A tyrosine on an exposed strand sits at the center of this site, and the binder reaches it from several directions. The target is a bacterial PqqD family protein; the family is best known for helping to make the redox cofactor PQQ. The binder is a minibinder of 78 residues.

Target sequence: MATPARIATDTTLTISSDAVSTSTPGETVILDPASGKYFGLDGVGTRVWELLQTAPTYGTVVATIVDEYDVDADTCERDVRALLVDLRDRGLVRFEGESA

Starting binder sequence: NNKKSYNDKKSKGKVYLVVAMYNYKSKKHMKEILKPIIKELILMIKKDNGDYDESVEEMYRRIDILADKLATEYFAKQ

The predicted pose of the binder on its target:
Amino acid sequence: MATPARIATDTTLTISSDAVSTSTPGETVILDPASGKYFGLDGVGTRVWELLQTAPTYGTVVATIVDEYDVDADTCERDVRALLVDLRDRGLVRFEGESA
Amino acid sequence: NNKKSYNDKKSKGKVYLVVAMYNYKSKKHMKEILKPIIKELILMIKKDNGDYDESVEEMYRRIDILADKLATEYFAKQ
Repeated sequence: MATPARIATDTTLTISSDAVSTSTPGETVILDPASGKYFGLDGVGTRVWELLQTAPTYGTVVATIVDEYDVDADTCERDVRALLVDLRDRGLVRFEGESA
Repeated sequence: NNKKSYNDKKSKGKVYLVVAMYNYKSKKHMKEILKPIIKELILMIKKDNGDYDESVEEMYRRIDILADKLATEYFAKQ
């Protein structure tokens, strides 16, 4: 059993409607106006956040990163899952259908 | 071949946090508040990644761009 919770491949991922964000190449800044929290993402995290703008499935996000980066599928899946769970726990991403 | 280099660090895709509570009265006001916050986030990222190749001038230019873009996005939603 992986340490981060499993995410079903067909789970749709949506960004919080209240979040305000912007990026430069390789870095993202996110503001949650209600709480006054500011978040930063780097590297692959910036690319994942960009992908999330279109409300993709989890499987699509993982497949896209594997296609674009020199990384094996198992490592990518583990890393992307850990990031997405963290973003959900912070209220920035919603897992539609709440598959665990 | 055409793929970007993937960093193998355990904390790949880490989320960095700064808590700051402000009332933003204008885009100009918000931009000035955002610069030190964004600087703190960038420095946390650089410390974790060990990436200090960027000059101070390049870093402050990037901070200014991020602050301007974020403030613009914030007020576009208002």

The tyrosine is the target's Y38. In the starting design, the binder's V18 pairs with it backbone to backbone, within a short strand that also pairs with the target's G36 and G40. The binder's A20, L34, I37 and L41 rest against Y38, and the binder's Y24 hydrogen-bonds to it. Around this center, the binder's second helix covers the target strand from V20 to T24, its V15 reaches the target's F39, L41, D86 and R90, and its first loop runs along the target's E68, Y69 and D70.

Structures and binding effects here are all computed: plausible, but not measured. Each design below is compared with the best design so far.

## Design 1: A20→L/Y24→K/I37→S

A20→L/Y24→K/I37→S, when placed in the starting design, is predicted to shift binding unfavorably, and by a large margin. The start stays the best design so far. All three binder residues surround the target's Y38: A20 from the strand, where its backbone also pairs with G36, Y24 from a loop through a hydrogen bond, and I37 from the first helix. The model gives the new side chains no reliable position, so their contacts can't be read. Small, polar serine offers an aromatic ring less nonpolar surface than isoleucine, which may contribute, but the three changes can't be separated.

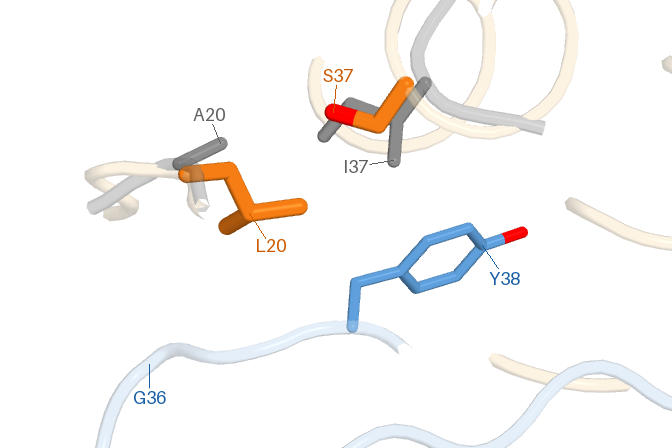
A20→L and I37→S in the binder, near the target's G36 and Y38, with the old side chains in gray, the new ones in orange and the target's residues in blue. The close-ups each come from a single predicted structure, whose polar contacts are dashed; the text counts only contacts that most of the models share.

## Design 2: K14→I/M21→F

In our computational screen, K14→I/M21→F is predicted to leave binding about unchanged. The start is kept. Both residues sit in loops flanking the binder's strand. K14 only grazes the target's G40, L41 and D42, whereas I14 settles against F39, L41, L83, D86 and L87. M21 is loosely near S35, and F21 is just as loosely near P33. Elsewhere the binder's V15 gains a backbone hydrogen bond with G40 but leaves F39, and the binder's A20 loses its contact with Y38. The new nonpolar contacts of I14 may be offset by these losses.

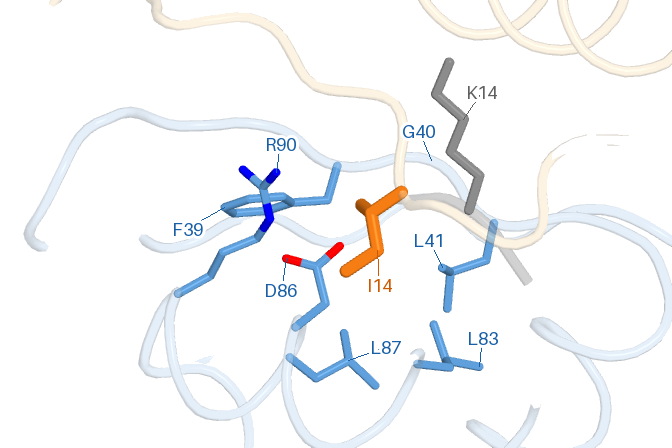
K14→I in the binder, beside the target's F39, L41, L83, D86 and L87.

## Design 3: E73→D

Once E73→D is in the sequence, affinity is predicted to be lower. The start remains the best design so far. E73 lies on the binder's second helix, at the margin of the target's V20 and S21, and D73 keeps the same slight contact. The charge is also unchanged; only the side chain is shorter. The one other difference is a new contact between the binder's M21 and the target's G36, which would not suggest a loss. The contacts don't explain this result.

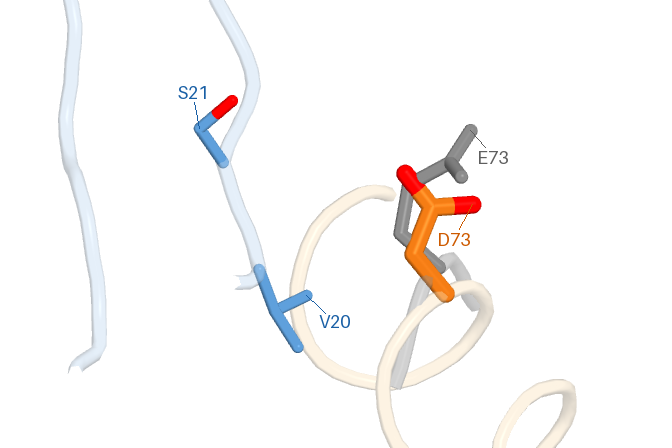
E73→D in the binder, near the target's V20 and S21.

## Design 4: L41→W

L41→W in the binder is expected to lower affinity for the target by a large margin. The start is still carried forward. L41 is on the first helix, where it rests against the target's Y38, F39 and G40. W41 gives up Y38 and F39 and lies instead against E27, T28, V29, G40 and L41 of the target. Its neighbors suffer too: the binder's A20 leaves Y38, I38 leaves V29, and N49 loses its hydrogen bond to D42. Tryptophan is much larger than leucine, so it probably doesn't fit here without disturbing the residues around it.

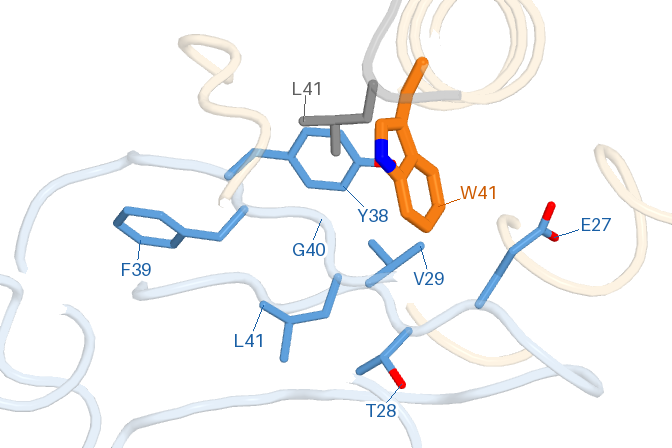
L41→W in the binder, with the target's E27, T28, V29, Y38, F39, G40 and L41.

## Design 5: K12→F/K14→A/I37→Y

The K12→F/K14→A/I37→Y variant looks, by prediction, like a worse binder than the best design so far, which is still the start. K12 is in a loop and has no lasting contact with the target; F12 finds V44, D79 and V80. K14, in the same loop, goes from a light touch on G40, L41 and D42 to an equally light one on G40 and L41. On the first helix, I37 rests against the target's Y38, but Y37 has no steady contact at all. The binder's I38 also leaves V29. A larger, more polar tyrosine may not fit where isoleucine did, though the design can't show which change costs the most.

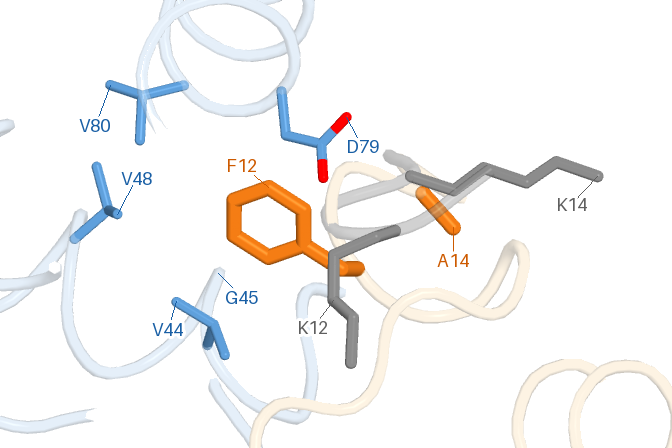
K12→F and K14→A in the binder, near the target's V44, D79 and V80.

## Design 6: L17→E

Affinity after L17→E is predicted to stand above that of the best design so far, and this design takes its place. L17 is on the binder's strand, against the target's K37 and F39. E17 keeps both contacts and adds salt bridges to K37 and R90. The binder's V19 also comes to rest against K37. The likely reason is charge: leucine offers nothing to two positively charged target residues, while glutamate can pair with both.

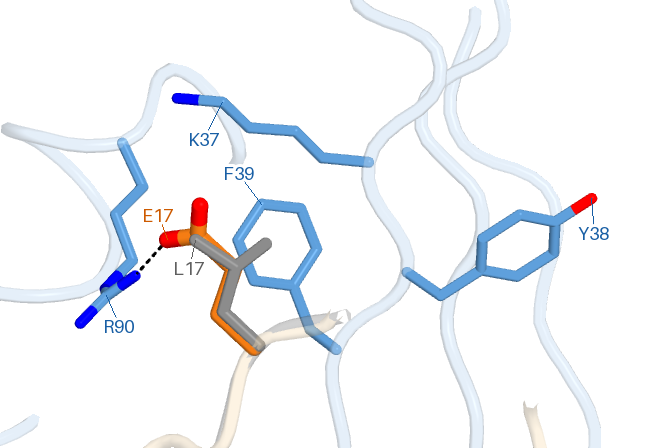
L17→E in the binder, with the target's K37, F39 and R90.

## Design 7: K14→R/I37→M

K14→R/I37→M, when placed in the best design so far, is predicted to shift binding unfavorably. The L17→E design is kept. In the loop, R14 stays at the edge of the target's G40 and L41, with D42 now also nearby, and it keeps the positive charge of K14. On the first helix, M37 still rests against Y38, as I37 does. The visible losses are elsewhere: the binder's S11 gives up its hydrogen bond to D42, and V19 its contact with K37. These may account for part of the drop, but neither change can be singled out.

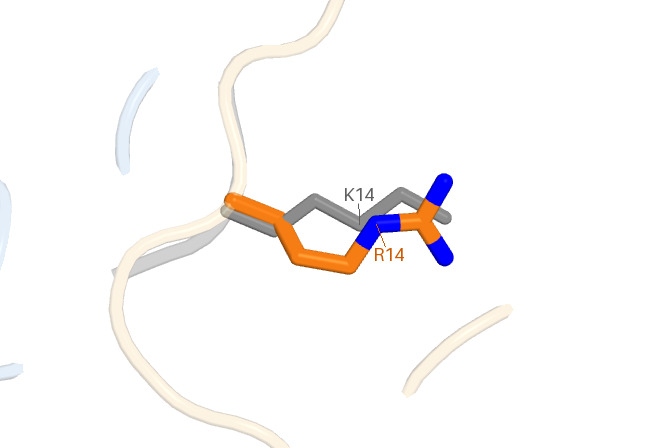
K14→R in the binder, where no target residue is close enough to be drawn.

## Design 8: V15→S/I42→H/L70→Q

In our computational screen, V15→S/I42→H/L70→Q is predicted to weaken binding greatly. The best design so far doesn't change. V15, in a loop, rests against the target's F39, L41, D86, L87 and R90. I42, on the first helix, is only loosely near E27. L70, on the second helix, covers V20, S21 and T22. The model can't place the new side chains dependably, so there are no new contacts to compare. All three changes replace nonpolar side chains with polar ones, which probably suits the greasy parts of this surface poorly.

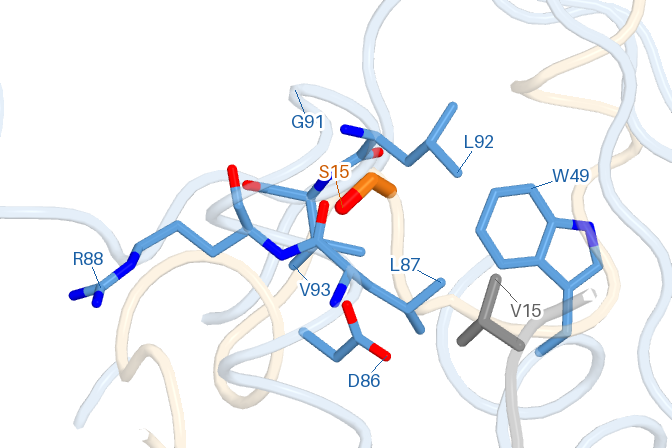
V15→S in the binder, laid onto the earlier design's pose, near the target's D86 and L87.

## Design 9: P36→G/I45→M

Once P36→G/I45→M is in the sequence, affinity is predicted to be higher, and this design becomes the best so far. Both residues are on the first helix. Position 36 has no steady contact with the target before or after. I45 rests against the target's D42, and M45 extends that contact to G40 and L41. In exchange, the binder's L41 loses touch with Y38. Methionine's long, flexible side chain may help it reach further, but P36→G could matter through the helix itself, and the two aren't separated.

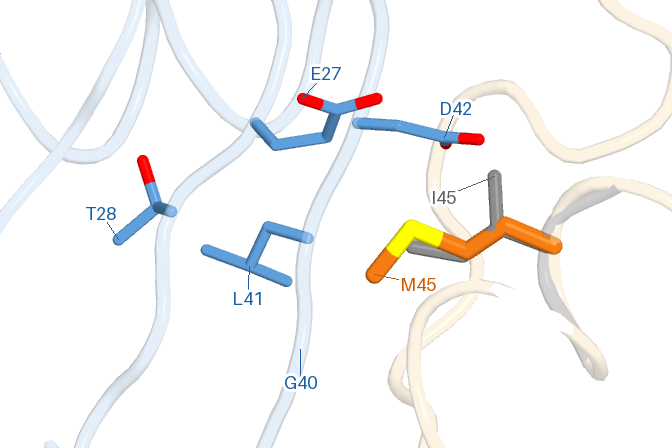
I45→M in the binder, with the target's G40, L41 and D42.

## Design 10: K4→I

K4→I in the binder is expected to leave affinity for the target about intact. The P36→G/I45→M design is kept. K4 is in the first loop, where its backbone hydrogen-bonds with the target's E68 and D70 and it rests against Y69. I4 does the same. Small changes elsewhere go both ways: the binder's K12 gains D79 and M21 gains G36, while S11 loses its hydrogen bond to D42 and L66 its contact with T22. The backbone probably does most of the work at position 4, so the side chain can change at little cost.

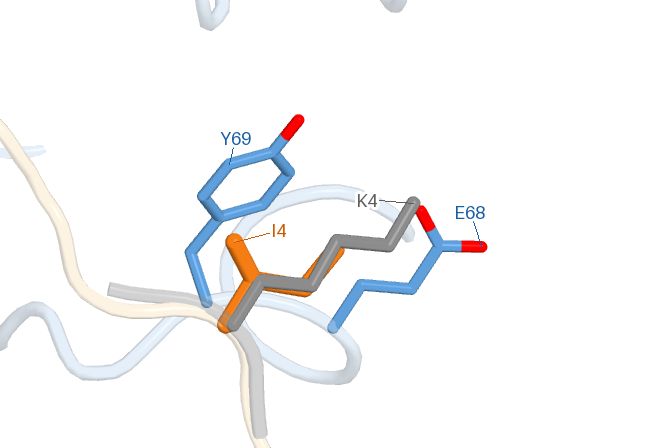
K4→I in the binder, beside the target's E68 and Y69.

## Design 11: G13→Y/E17→Y/L70→Y

The G13→Y/E17→Y/L70→Y variant looks, by prediction, like a far worse binder than the best design so far, which stays in place. In the loop, G13 is only near the target's L83, while Y13 rests against it and hydrogen-bonds to its backbone. On the strand, Y17 still touches K37 and F39 but has no salt bridge to K37 or R90. On the second helix, L70 covers V20, S21, T22, V29 and Y38; Y70 keeps only V20 and adds P33. The binder's K12 and K14 gain backbone hydrogen bonds, to V44 and D42, but its V15 loses F39 and D86. Losing the negative charge at position 17 is a likely part of the cost, though not necessarily all of it.

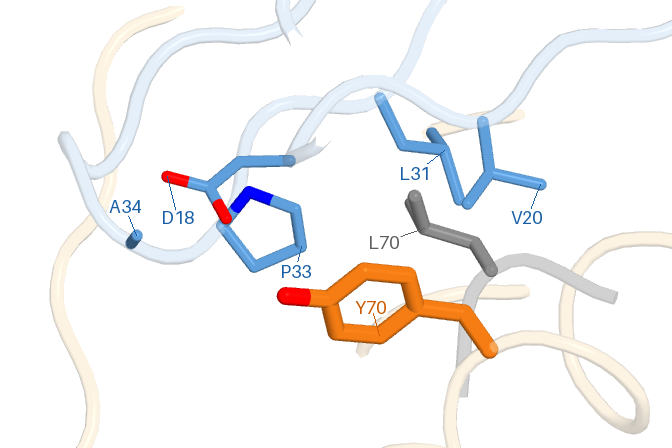
L70→Y in the binder, the old binder laid onto the new pose, near the target's V20, L31 and P33.

## Design 12: S11→N/V19→T/M45→G

Affinity after S11→N/V19→T/M45→G is predicted to stand above that of the best design so far, and this design replaces it. In the loop, S11 hydrogen-bonds to the target's D42; N11 turns to V44, resting against it and hydrogen-bonding to its backbone. On the strand, T19 keeps V19's contact with K37. On the first helix, M45 touches G40, L41 and D42, while G45 is left only at the edge of D42. Other contacts appear: the binder's L41 is back against Y38, M21 meets G36, and K77 meets V20. These may outweigh what M45 gave up, but the three changes can't be told apart.

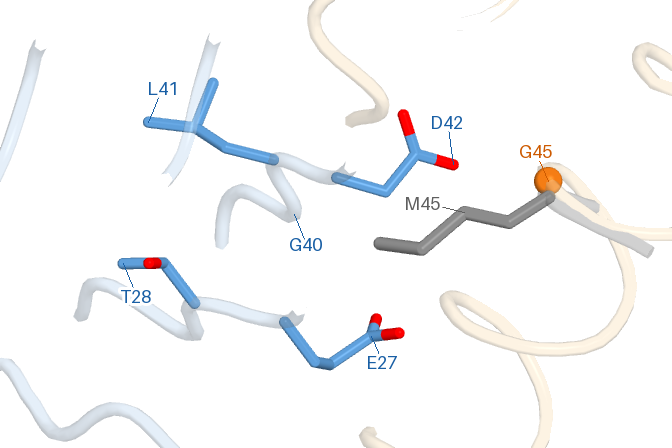
M45→G in the binder, with the target's G40, L41 and D42.

## Design 13: V15→F

V15→F, when placed in the best design so far, is predicted to shift binding unfavorably, and by a large margin. The best design so far is unchanged. V15, in the loop before the strand, rests against the target's F39, L41, D86 and R90, and F15 touches the same four. The losses are nearby: the binder's Y16 no longer rests against G40, and N49 loses its hydrogen bond to D42. Phenylalanine is bulkier than valine and may crowd this spot, although its own contacts don't show it.

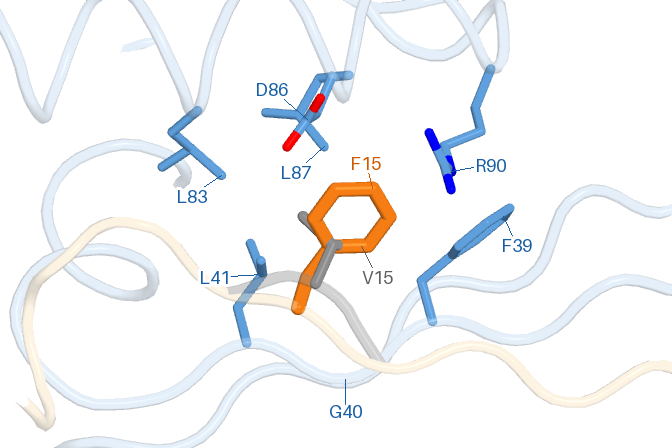
V15→F in the binder, with the target's F39, L41, D86 and R90.

## Design 14: K4→N/K14→H/I37→L

In our computational screen, K4→N/K14→H/I37→L is predicted to weaken binding greatly. The S11→N/V19→T/M45→G design is kept. In the first loop, N4 keeps the backbone hydrogen bonds with the target's E68 and D70 and the contact with Y69, and its side chain adds a hydrogen bond to the backbone of E68. H14, in the later loop, stays at the edge of G40 and L41, as K14 does. On the first helix, L37 still rests against Y38. The binder's I65 even gains T24. Nothing in these contacts explains so large a drop, or says which change causes it.

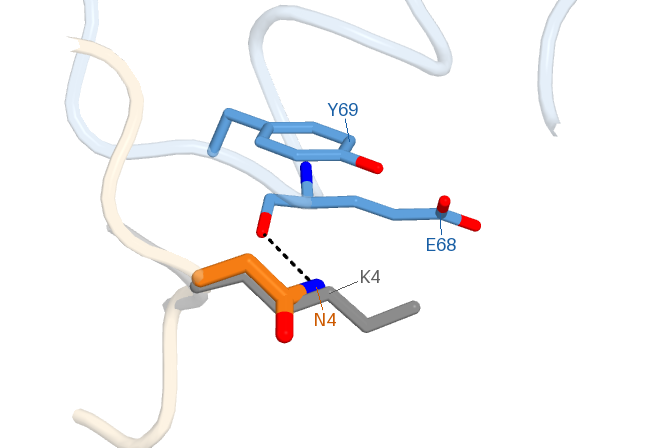
K4→N in the binder, beside the target's E68 and Y69.

## Design 15: A20→S/K77→P

Once A20→S/K77→P is in the sequence, affinity is predicted to be lower. The best design so far stays. On the strand, S20 keeps A20's backbone pairing with the target's G36 and its contact with Y38. Near the end of the second helix, K77 hydrogen-bonds to the backbone of S17 and A19 and rests against V20, but P77 has no steady contact. The binder's Y16 also leaves G40. Proline's side chain can't form lysine's hydrogen bonds, which probably explains some of the loss; a part played by A20→S can't be excluded.

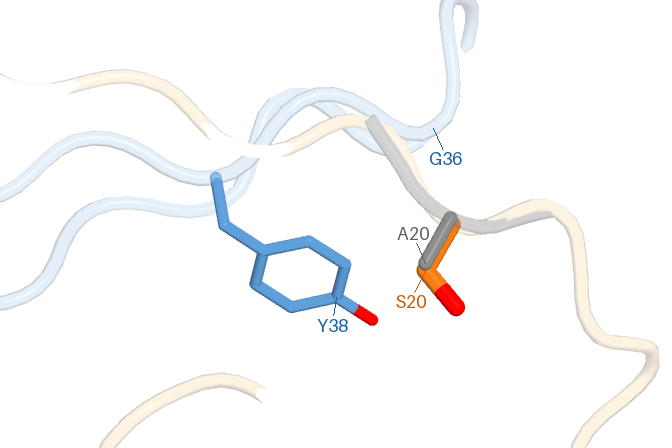
A20→S in the binder, with the target's G36 and Y38.

## Design 16: I42→V/L70→N

I42→V/L70→N in the binder is expected to lower affinity for the target by a large margin, so it isn't carried forward. On the first helix, I42 is only loosely near the target's E27, and V42 has no steady contact. On the second helix, L70 covers V20, S21, T22, V29 and Y38; N70 gives these up for a hydrogen bond to the backbone of G36. The binder's Y74 also leaves V20, and N11 switches from V44 to D42. Small, polar asparagine probably can't replace leucine's nonpolar contact, although I42→V may add to the loss.

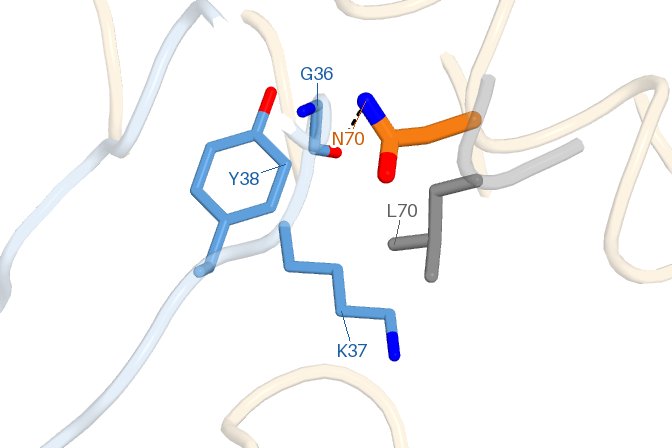
L70→N in the binder, the old binder laid onto the new pose, near the target's G36, K37 and Y38.

## The best design overall

The best of all is the S11→N/V19→T/M45→G design. It differs from the start at five positions (S11→N, L17→E, V19→T, P36→G and I45→G) and is predicted to bind far better than the start. The model is confident in its interface.

Final binder sequence: NNKKSYNDKKNKGKVYEVTAMYNYKSKKHMKEILKGIIKELILMGKKDNGDYDESVEEMYRRIDILADKLATEYFAKQ

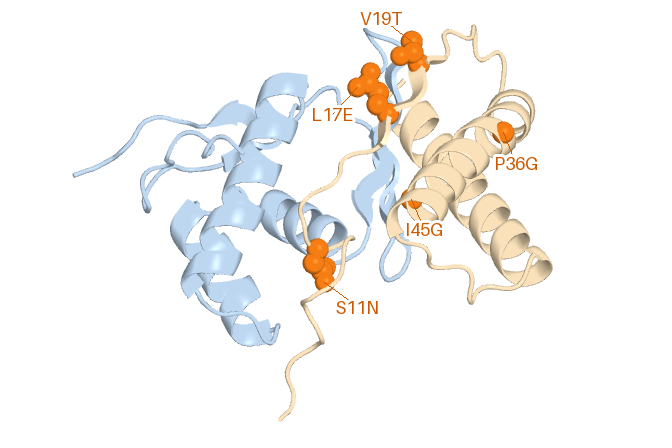
The whole final complex, with the target in pale blue, the binder in pale orange and the side chains that differ from the start as orange spheres.

## What this target wants from a binder

The predictions favor a strand that pairs with the target from G36 to G40, flanked by two helices with nonpolar side chains. Position 17 has the clearest lesson: a negative charge between the target's K37 and R90 helps, and glutamate does so as a single change.

Position 41 favors leucine against Y38; tryptophan alone costs a great deal. Position 15 favors valine: phenylalanine alone is far worse, and serine appears only in a far worse group. Position 70 favors leucine over V20 to T22, since glutamine, tyrosine and asparagine all come in far worse designs, though never alone. The same doubt applies to isoleucine at 37, where serine, tyrosine, methionine and leucine all come in losing groups, and to alanine at 20.

Position 4 works mainly through its backbone and tolerates isoleucine; asparagine there was tried only in a losing group. At position 77, lysine's hydrogen bonds seem worth keeping, and proline is best avoided. Position 73 favors glutamate over aspartate, for no visible reason. Position 45 is more forgiving, as both methionine and glycine appear in improved designs.

Above all, the predictions favor keeping the nonpolar contacts around Y38 and V20, matching charge where the target offers it, and not counting on a new contact or hydrogen bond to make up for a disturbed core.